# Side-chain replacements in a nanobody directed at a RelE/ParE family toxin

The site on this type II toxin-antitoxin system RelE/ParE family toxin, from Myxococcota, posed a problem of mixed chemistry. It combined exposed strand backbone, nonpolar side chains and acidic helical surfaces, so a binder had to bury hydrocarbon without stranding polar groups. All structures and outcomes described here came from computational prediction and assessment of the complexes, not from measurement.

Target sequence: MTTVVVVADAEEQLTEIVHWWFEHRREAPMLVLEEFERCVTLLEHTPDVGTSFRRARIPGVRRVLLGRTKHFVYYVHDAAHDVVYVIAVWGAPLGGDPLLRTPR

Starting nanobody: QVQLQESGGGLVQPGGSLRLSCAASGSTPNIRKMGWYRQAPGKQREQVATIYISGLMKYADSVKGRFTISRDNAKNTVYLQMNSLKPEDTAVYYCNAIRLVGALIAEVSWGQGTQVTVSS

Residues were numbered sequentially along each chain, without an antibody numbering scheme. Each candidate was made from, and compared with, the best design so far, termed the incumbent.

## 1. Position 100

The first candidate changed L to E at position 100, in CDR3, where leucine lay against target V5, V7 and Y85. Predicted binding was essentially unchanged, and the starting design remained the incumbent. Glutamate only grazed target V7, A8, P103 and R104, and binder K58 lost its salt bridge to target E44. The contacts did not explain why these losses were tolerated.

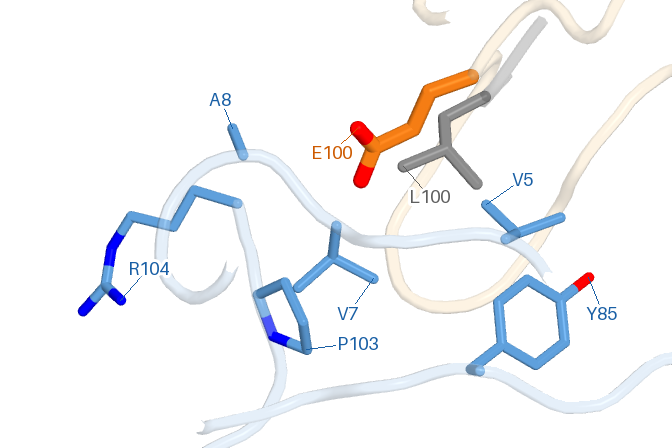
L to E at position 100 near target V5, V7, Y85 and R104, with the old side chain gray, the new one orange and target residues blue. These views use one predicted model apiece and draw its polar contacts as dashes; some don't hold up in repeat predictions, and the text doesn't count them.

## 2. Positions 52 and 54

Two CDR2 replacements came together: Y to H at position 52 and S to R at position 54. The tyrosine had contacted target V6, while the serine lay against target E11 and made a backbone hydrogen bond to it. The pair was predicted to weaken binding and was discarded. No reliable binding geometry emerged, and the effects of the two replacements could not be separated.

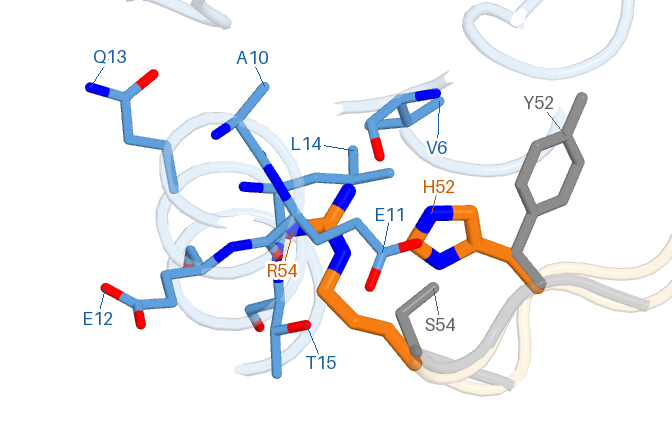
Y to H at position 52 and S to R at position 54, overlaid on the earlier pose near target V6, E11 and L14.

## 3. Positions 56 and 59

This candidate combined L to F at position 56 with Y to V at position 59, both in CDR2. The leucine rested on target L14, L33 and F36, whereas the tyrosine had no persistent partner. By the model, the candidate was far more likely to bind, and it became the incumbent.

Phenylalanine met the same residues, V59 stayed out of steady contact, and binder Y52 gained a hydrogen bond to the backbone of target V4. The larger ring may have covered the nonpolar patch more fully, although neither replacement was tested alone.

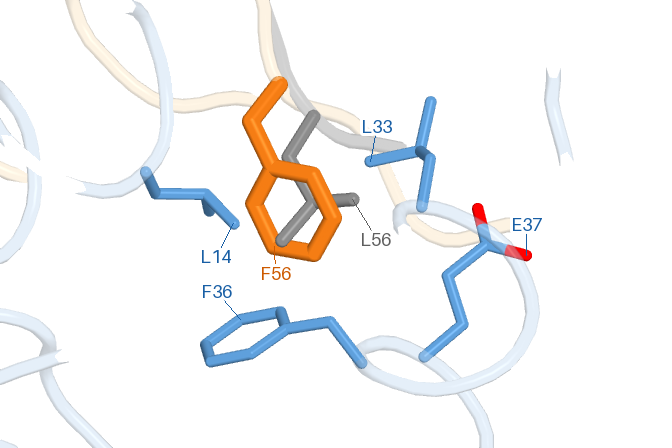
L to F at position 56, with target L14, L33, F36 and E37.

## 4. Position 106

In CDR3, A was changed to V at position 106. Alanine sat against target Y85 and hydrogen-bonded to it through the backbone. The replacement was expected to hurt greatly and was dropped. The complex could not be modelled with confidence; a branched side chain perhaps obstructed the close approach that this bond required.

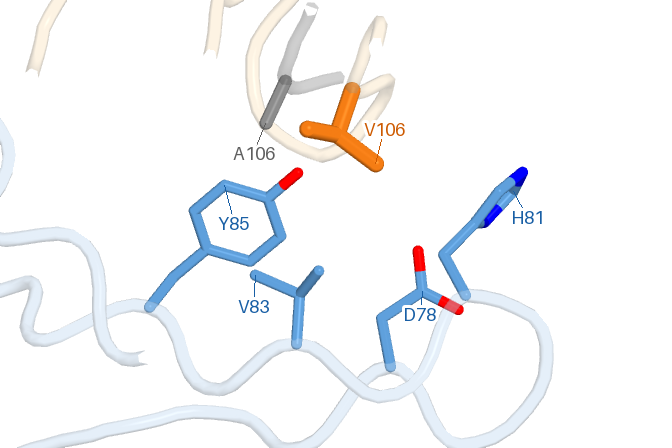
A to V at position 106, with target D78, H81, V83 and Y85.

## 5. Positions 32 and 104

R to G at position 32, in CDR1, accompanied L to I at position 104, in CDR3. Arginine contacted target A8 and formed a salt bridge with target E11. Leucine lay among target V76, Y85 and P103, with a backbone hydrogen bond to Y85. Predicted binding weakened sharply, so the incumbent stood. With no dependable pose, the cause could have been the lost charge, the altered branching or both.

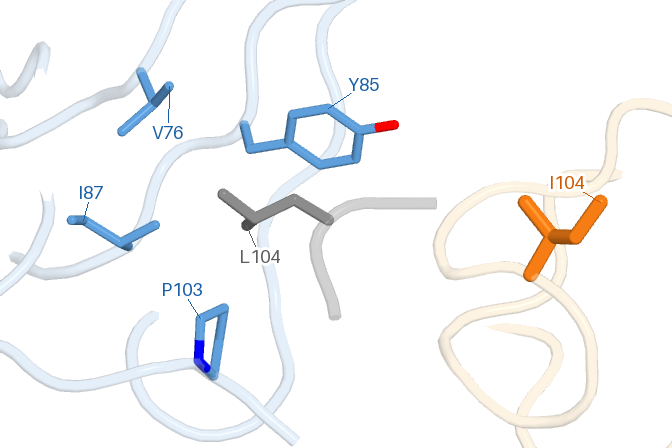
L to I at position 104, overlaid on the earlier pose with target V76, Y85, I87 and P103.

## 6. Position 53

The next replacement was I to R at position 53, a CDR2 residue that only brushed target E11. It was predicted to strengthen binding and was carried forward. Arginine also made only marginal contact with E11, so direct contacts did not account for the gain. Longer-range attraction to the acidic surface was one possibility.

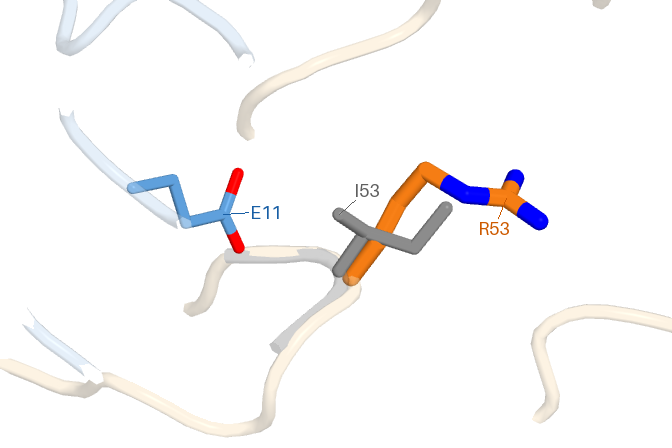
I to R at position 53, beside target E11.

## 7. Position 52

Y to H at position 52 was now tested alone. In the incumbent, this tyrosine contacted target V6 and E11 and hydrogen-bonded to the V6 backbone. The model made the candidate much less likely to bind, and it was set aside. Its placement was uncertain, possibly because the shorter histidine could not reproduce the reach of the phenol.

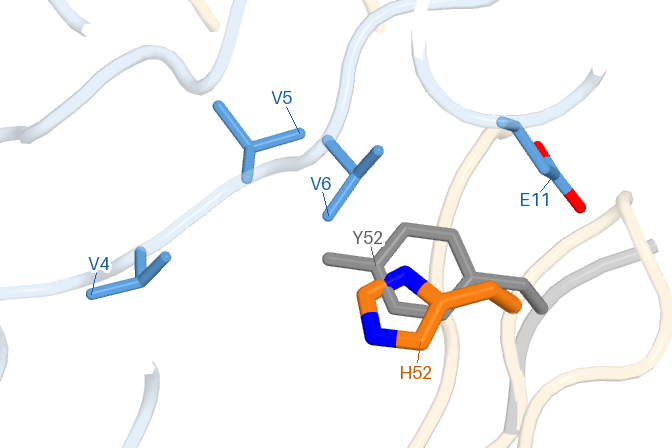
Y to H at position 52, overlaid on the earlier pose with target V4, V5, V6 and E11.

## 8. Position 32

R to D at position 32 exchanged a residue that lay along target V5 and A8 and paired with target E11. A large loss of binding was predicted, and arginine was retained. No credible pose was found. Aspartate would probably have been too short for the nonpolar contacts and would have faced E11 with a like charge.

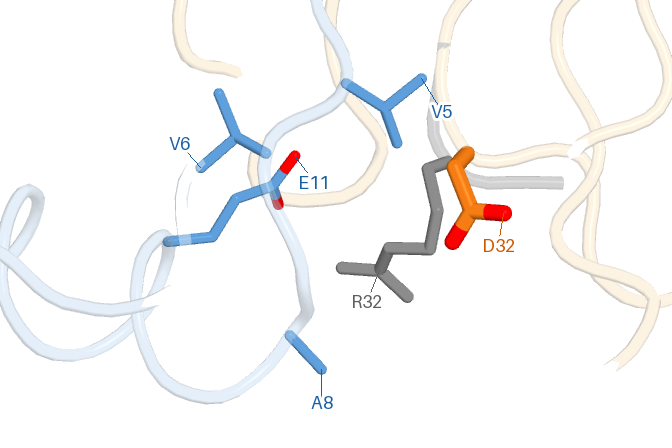
R to D at position 32, with target V5, V6, A8 and E11.

## 9. Positions 52 and 53

Y to F at position 52 was paired with R to K at position 53. The tyrosine engaged target V6, its backbone and E11, while the arginine skimmed E11. Together the replacements were expected to hurt severely, and neither was kept. Although both were chemically conservative, the binder lacked a trustworthy placement, and this candidate alone could not show which was responsible.

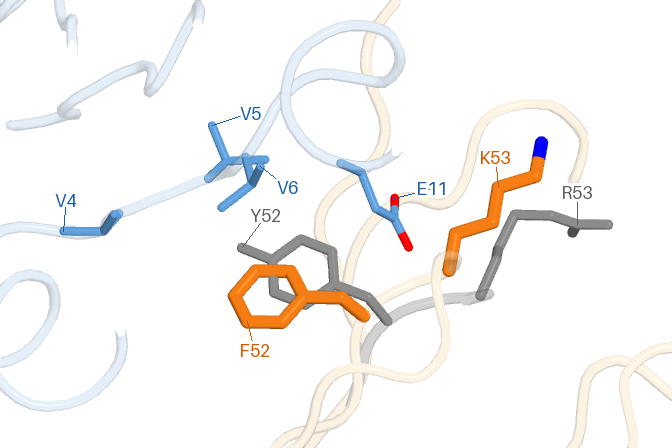
Y to F at position 52 and R to K at position 53, overlaid on the earlier pose with target V4, V5, V6 and E11.

## 10. Position 52

Y to F at position 52 was then made with R53 intact, again altering the residue that met target V6 and E11. It was predicted to weaken binding markedly and was rejected. Removing the hydroxyl was thus enough to leave the pose unresolved. Together with the histidine result, this suggested a need for a hydrogen-bonding group at the tip of a full-length aromatic side chain.

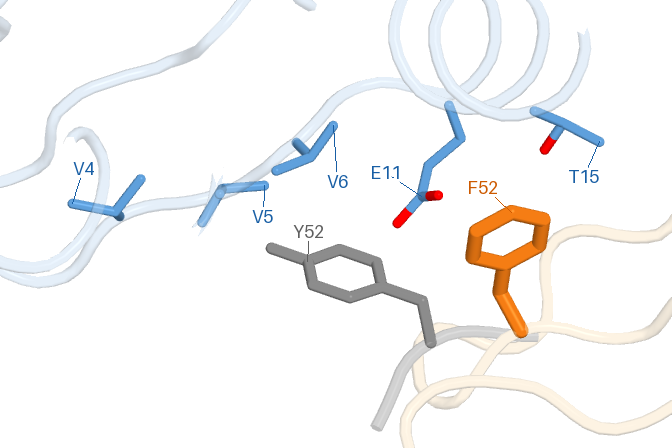
Y to F at position 52, with target V4, V5, V6, E11 and T15.

## 11. Position 104

L to Q at position 104 altered the CDR3 residue nestled among target V76, Y85 and P103. The candidate was far less likely to bind, by the model, and the incumbent was unchanged. No convincing complex was obtained. A polar amide was probably ill suited to these largely nonpolar neighbours.

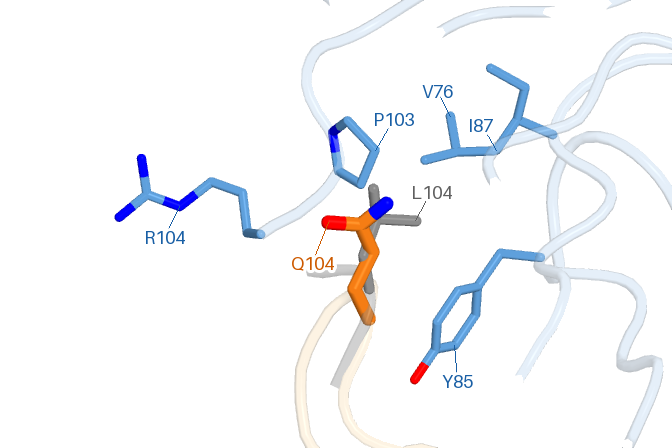
L to Q at position 104, with target V76, Y85, I87, P103 and R104.

## 12. Position 106

A to K at position 106 returned to the residue held against target Y85. The prediction was for much weaker binding, so alanine stayed. As with valine, the pose was indeterminate. The failure of both a nonpolar and a charged side chain pointed to limited space as the likely constraint.

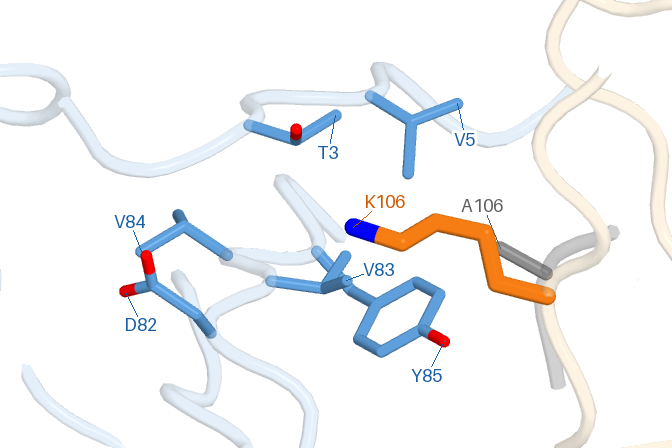
A to K at position 106, overlaid on the earlier pose with target T3, V5, V83 and Y85.

## 13. Position 33

In CDR1, K was changed to T at position 33, where lysine hydrogen-bonded to the backbone of target V4. This was expected to hurt substantially and was not adopted. The binder could not be placed reliably, plausibly because threonine was too short to reach that strand.

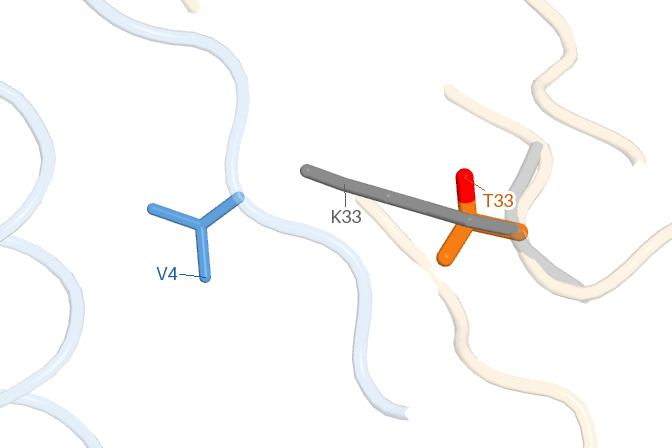
K to T at position 33, overlaid on the earlier pose with target V4.

## 14. Position 105

I to V at position 105 shortened a CDR3 side chain that made only glancing contact with target Y85. The modelled effect was negligible, and the incumbent was kept. Valine touched Y85 just as lightly, suggesting that the removed carbon had contributed little.

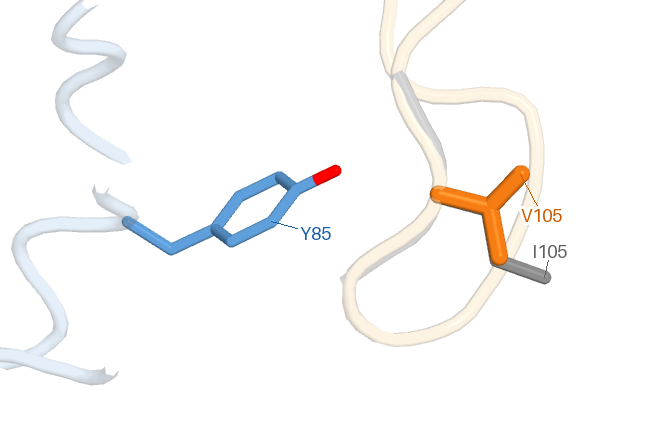
I to V at position 105, beside target Y85.

## 15. Position 58

K to N at position 58 concerned a CDR2 lysine that lay across target V40 and T41, hydrogen-bonded to T41 and formed a salt bridge with target E44. The replacement was predicted to weaken binding and was discarded. Asparagine merely grazed target E37, V40 and T41, apparently lacking the length and charge to maintain the lysine's interactions.

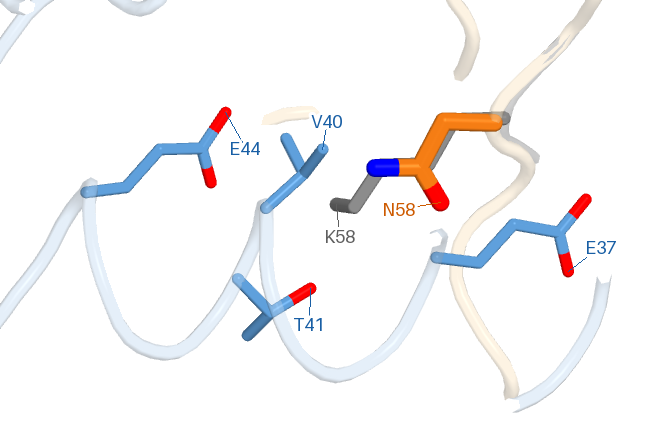
K to N at position 58, with target E37, V40, T41 and E44.

## 16. Position 98

I to F at position 98 enlarged a CDR3 residue that rested on target V5. By the model, binding became far less likely, and isoleucine was retained. The nanobody adopted a different pose, with phenylalanine against target V18 and H19. The ring may have been too bulky for the original position beside the strand.

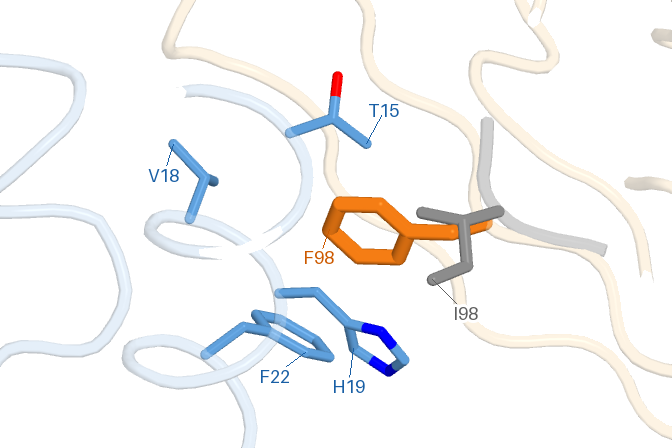
I to F at position 98, with the old binder overlaid on the new pose near target T15, V18, H19 and F22.

## 17. Position 54

S to W at position 54 exchanged a serine that contacted target E11 and hydrogen-bonded to it through both backbone and side chain. The replacement was expected to help, and the candidate became the incumbent.

Tryptophan lay against target V6, L14, F36 and V40 and hydrogen-bonded to target E37. Binder Y52 left target V6 and E11 to contact V40 and hydrogen-bond to E44, while binder R53 closed on E11. The indole probably suited this spot by covering nonpolar surface while offering its NH to an acid, though the surrounding rearrangement may also have contributed.

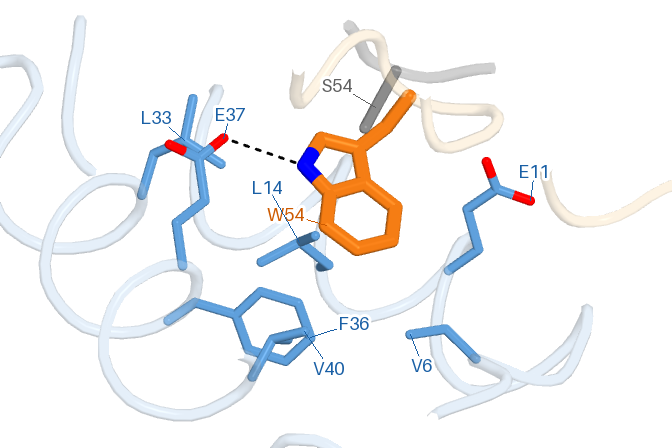
S to W at position 54, with the old binder overlaid on the new pose near target V6, L14, F36, E37 and V40.

## What the predictions favored

The best design overall carried I to R at position 53, S to W at position 54, L to F at position 56 and Y to V at position 59. Its interface was modelled with confidence, and it was predicted to bind far more strongly than the starting nanobody.

Final sequence: QVQLQESGGGLVQPGGSLRLSCAASGSTPNIRKMGWYRQAPGKQREQVATIYRWGFMKVADSVKGRFTISRDNAKNTVYLQMNSLKPEDTAVYYCNAIRLVGALIAEVSWGQGTQVTVSS

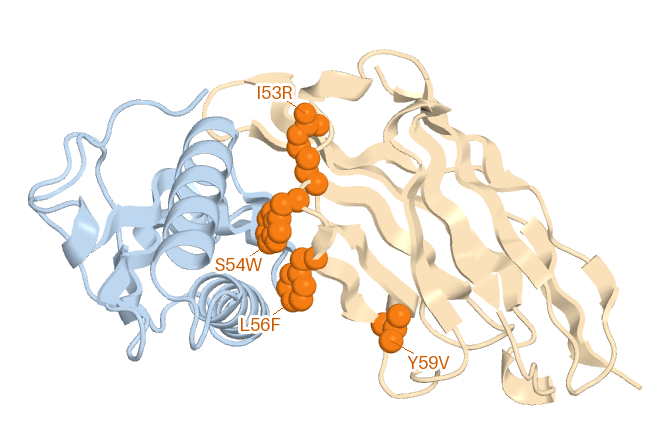
The final complex, with the target pale blue, the binder pale orange and side chains differing from the start as orange spheres.

On the target's helices, the predictions favored aromatic side chains flanked by long basic ones. Binder W54 covered the nonpolar patch around target L14 and F36, with binder F56 now against target E37 and V40. Binder R32 and R53 paired with target E11, and binder K58 with target E44. Position 52 favored tyrosine over phenylalanine or histidine, although these were tested before its partners shifted.

Along the strands, the model favored the reach of binder K33 to the target V4 backbone, and nonpolar L104 and small A106, both backbone-bonded to target Y85. Positions 100 and 105 tolerated the replacements tried. The changes to avoid, by these predictions, were an acid at position 32, shorter side chains at 33 or 58, loss of the phenol at 52, a polar side chain at 104 and added bulk at 98 or 106.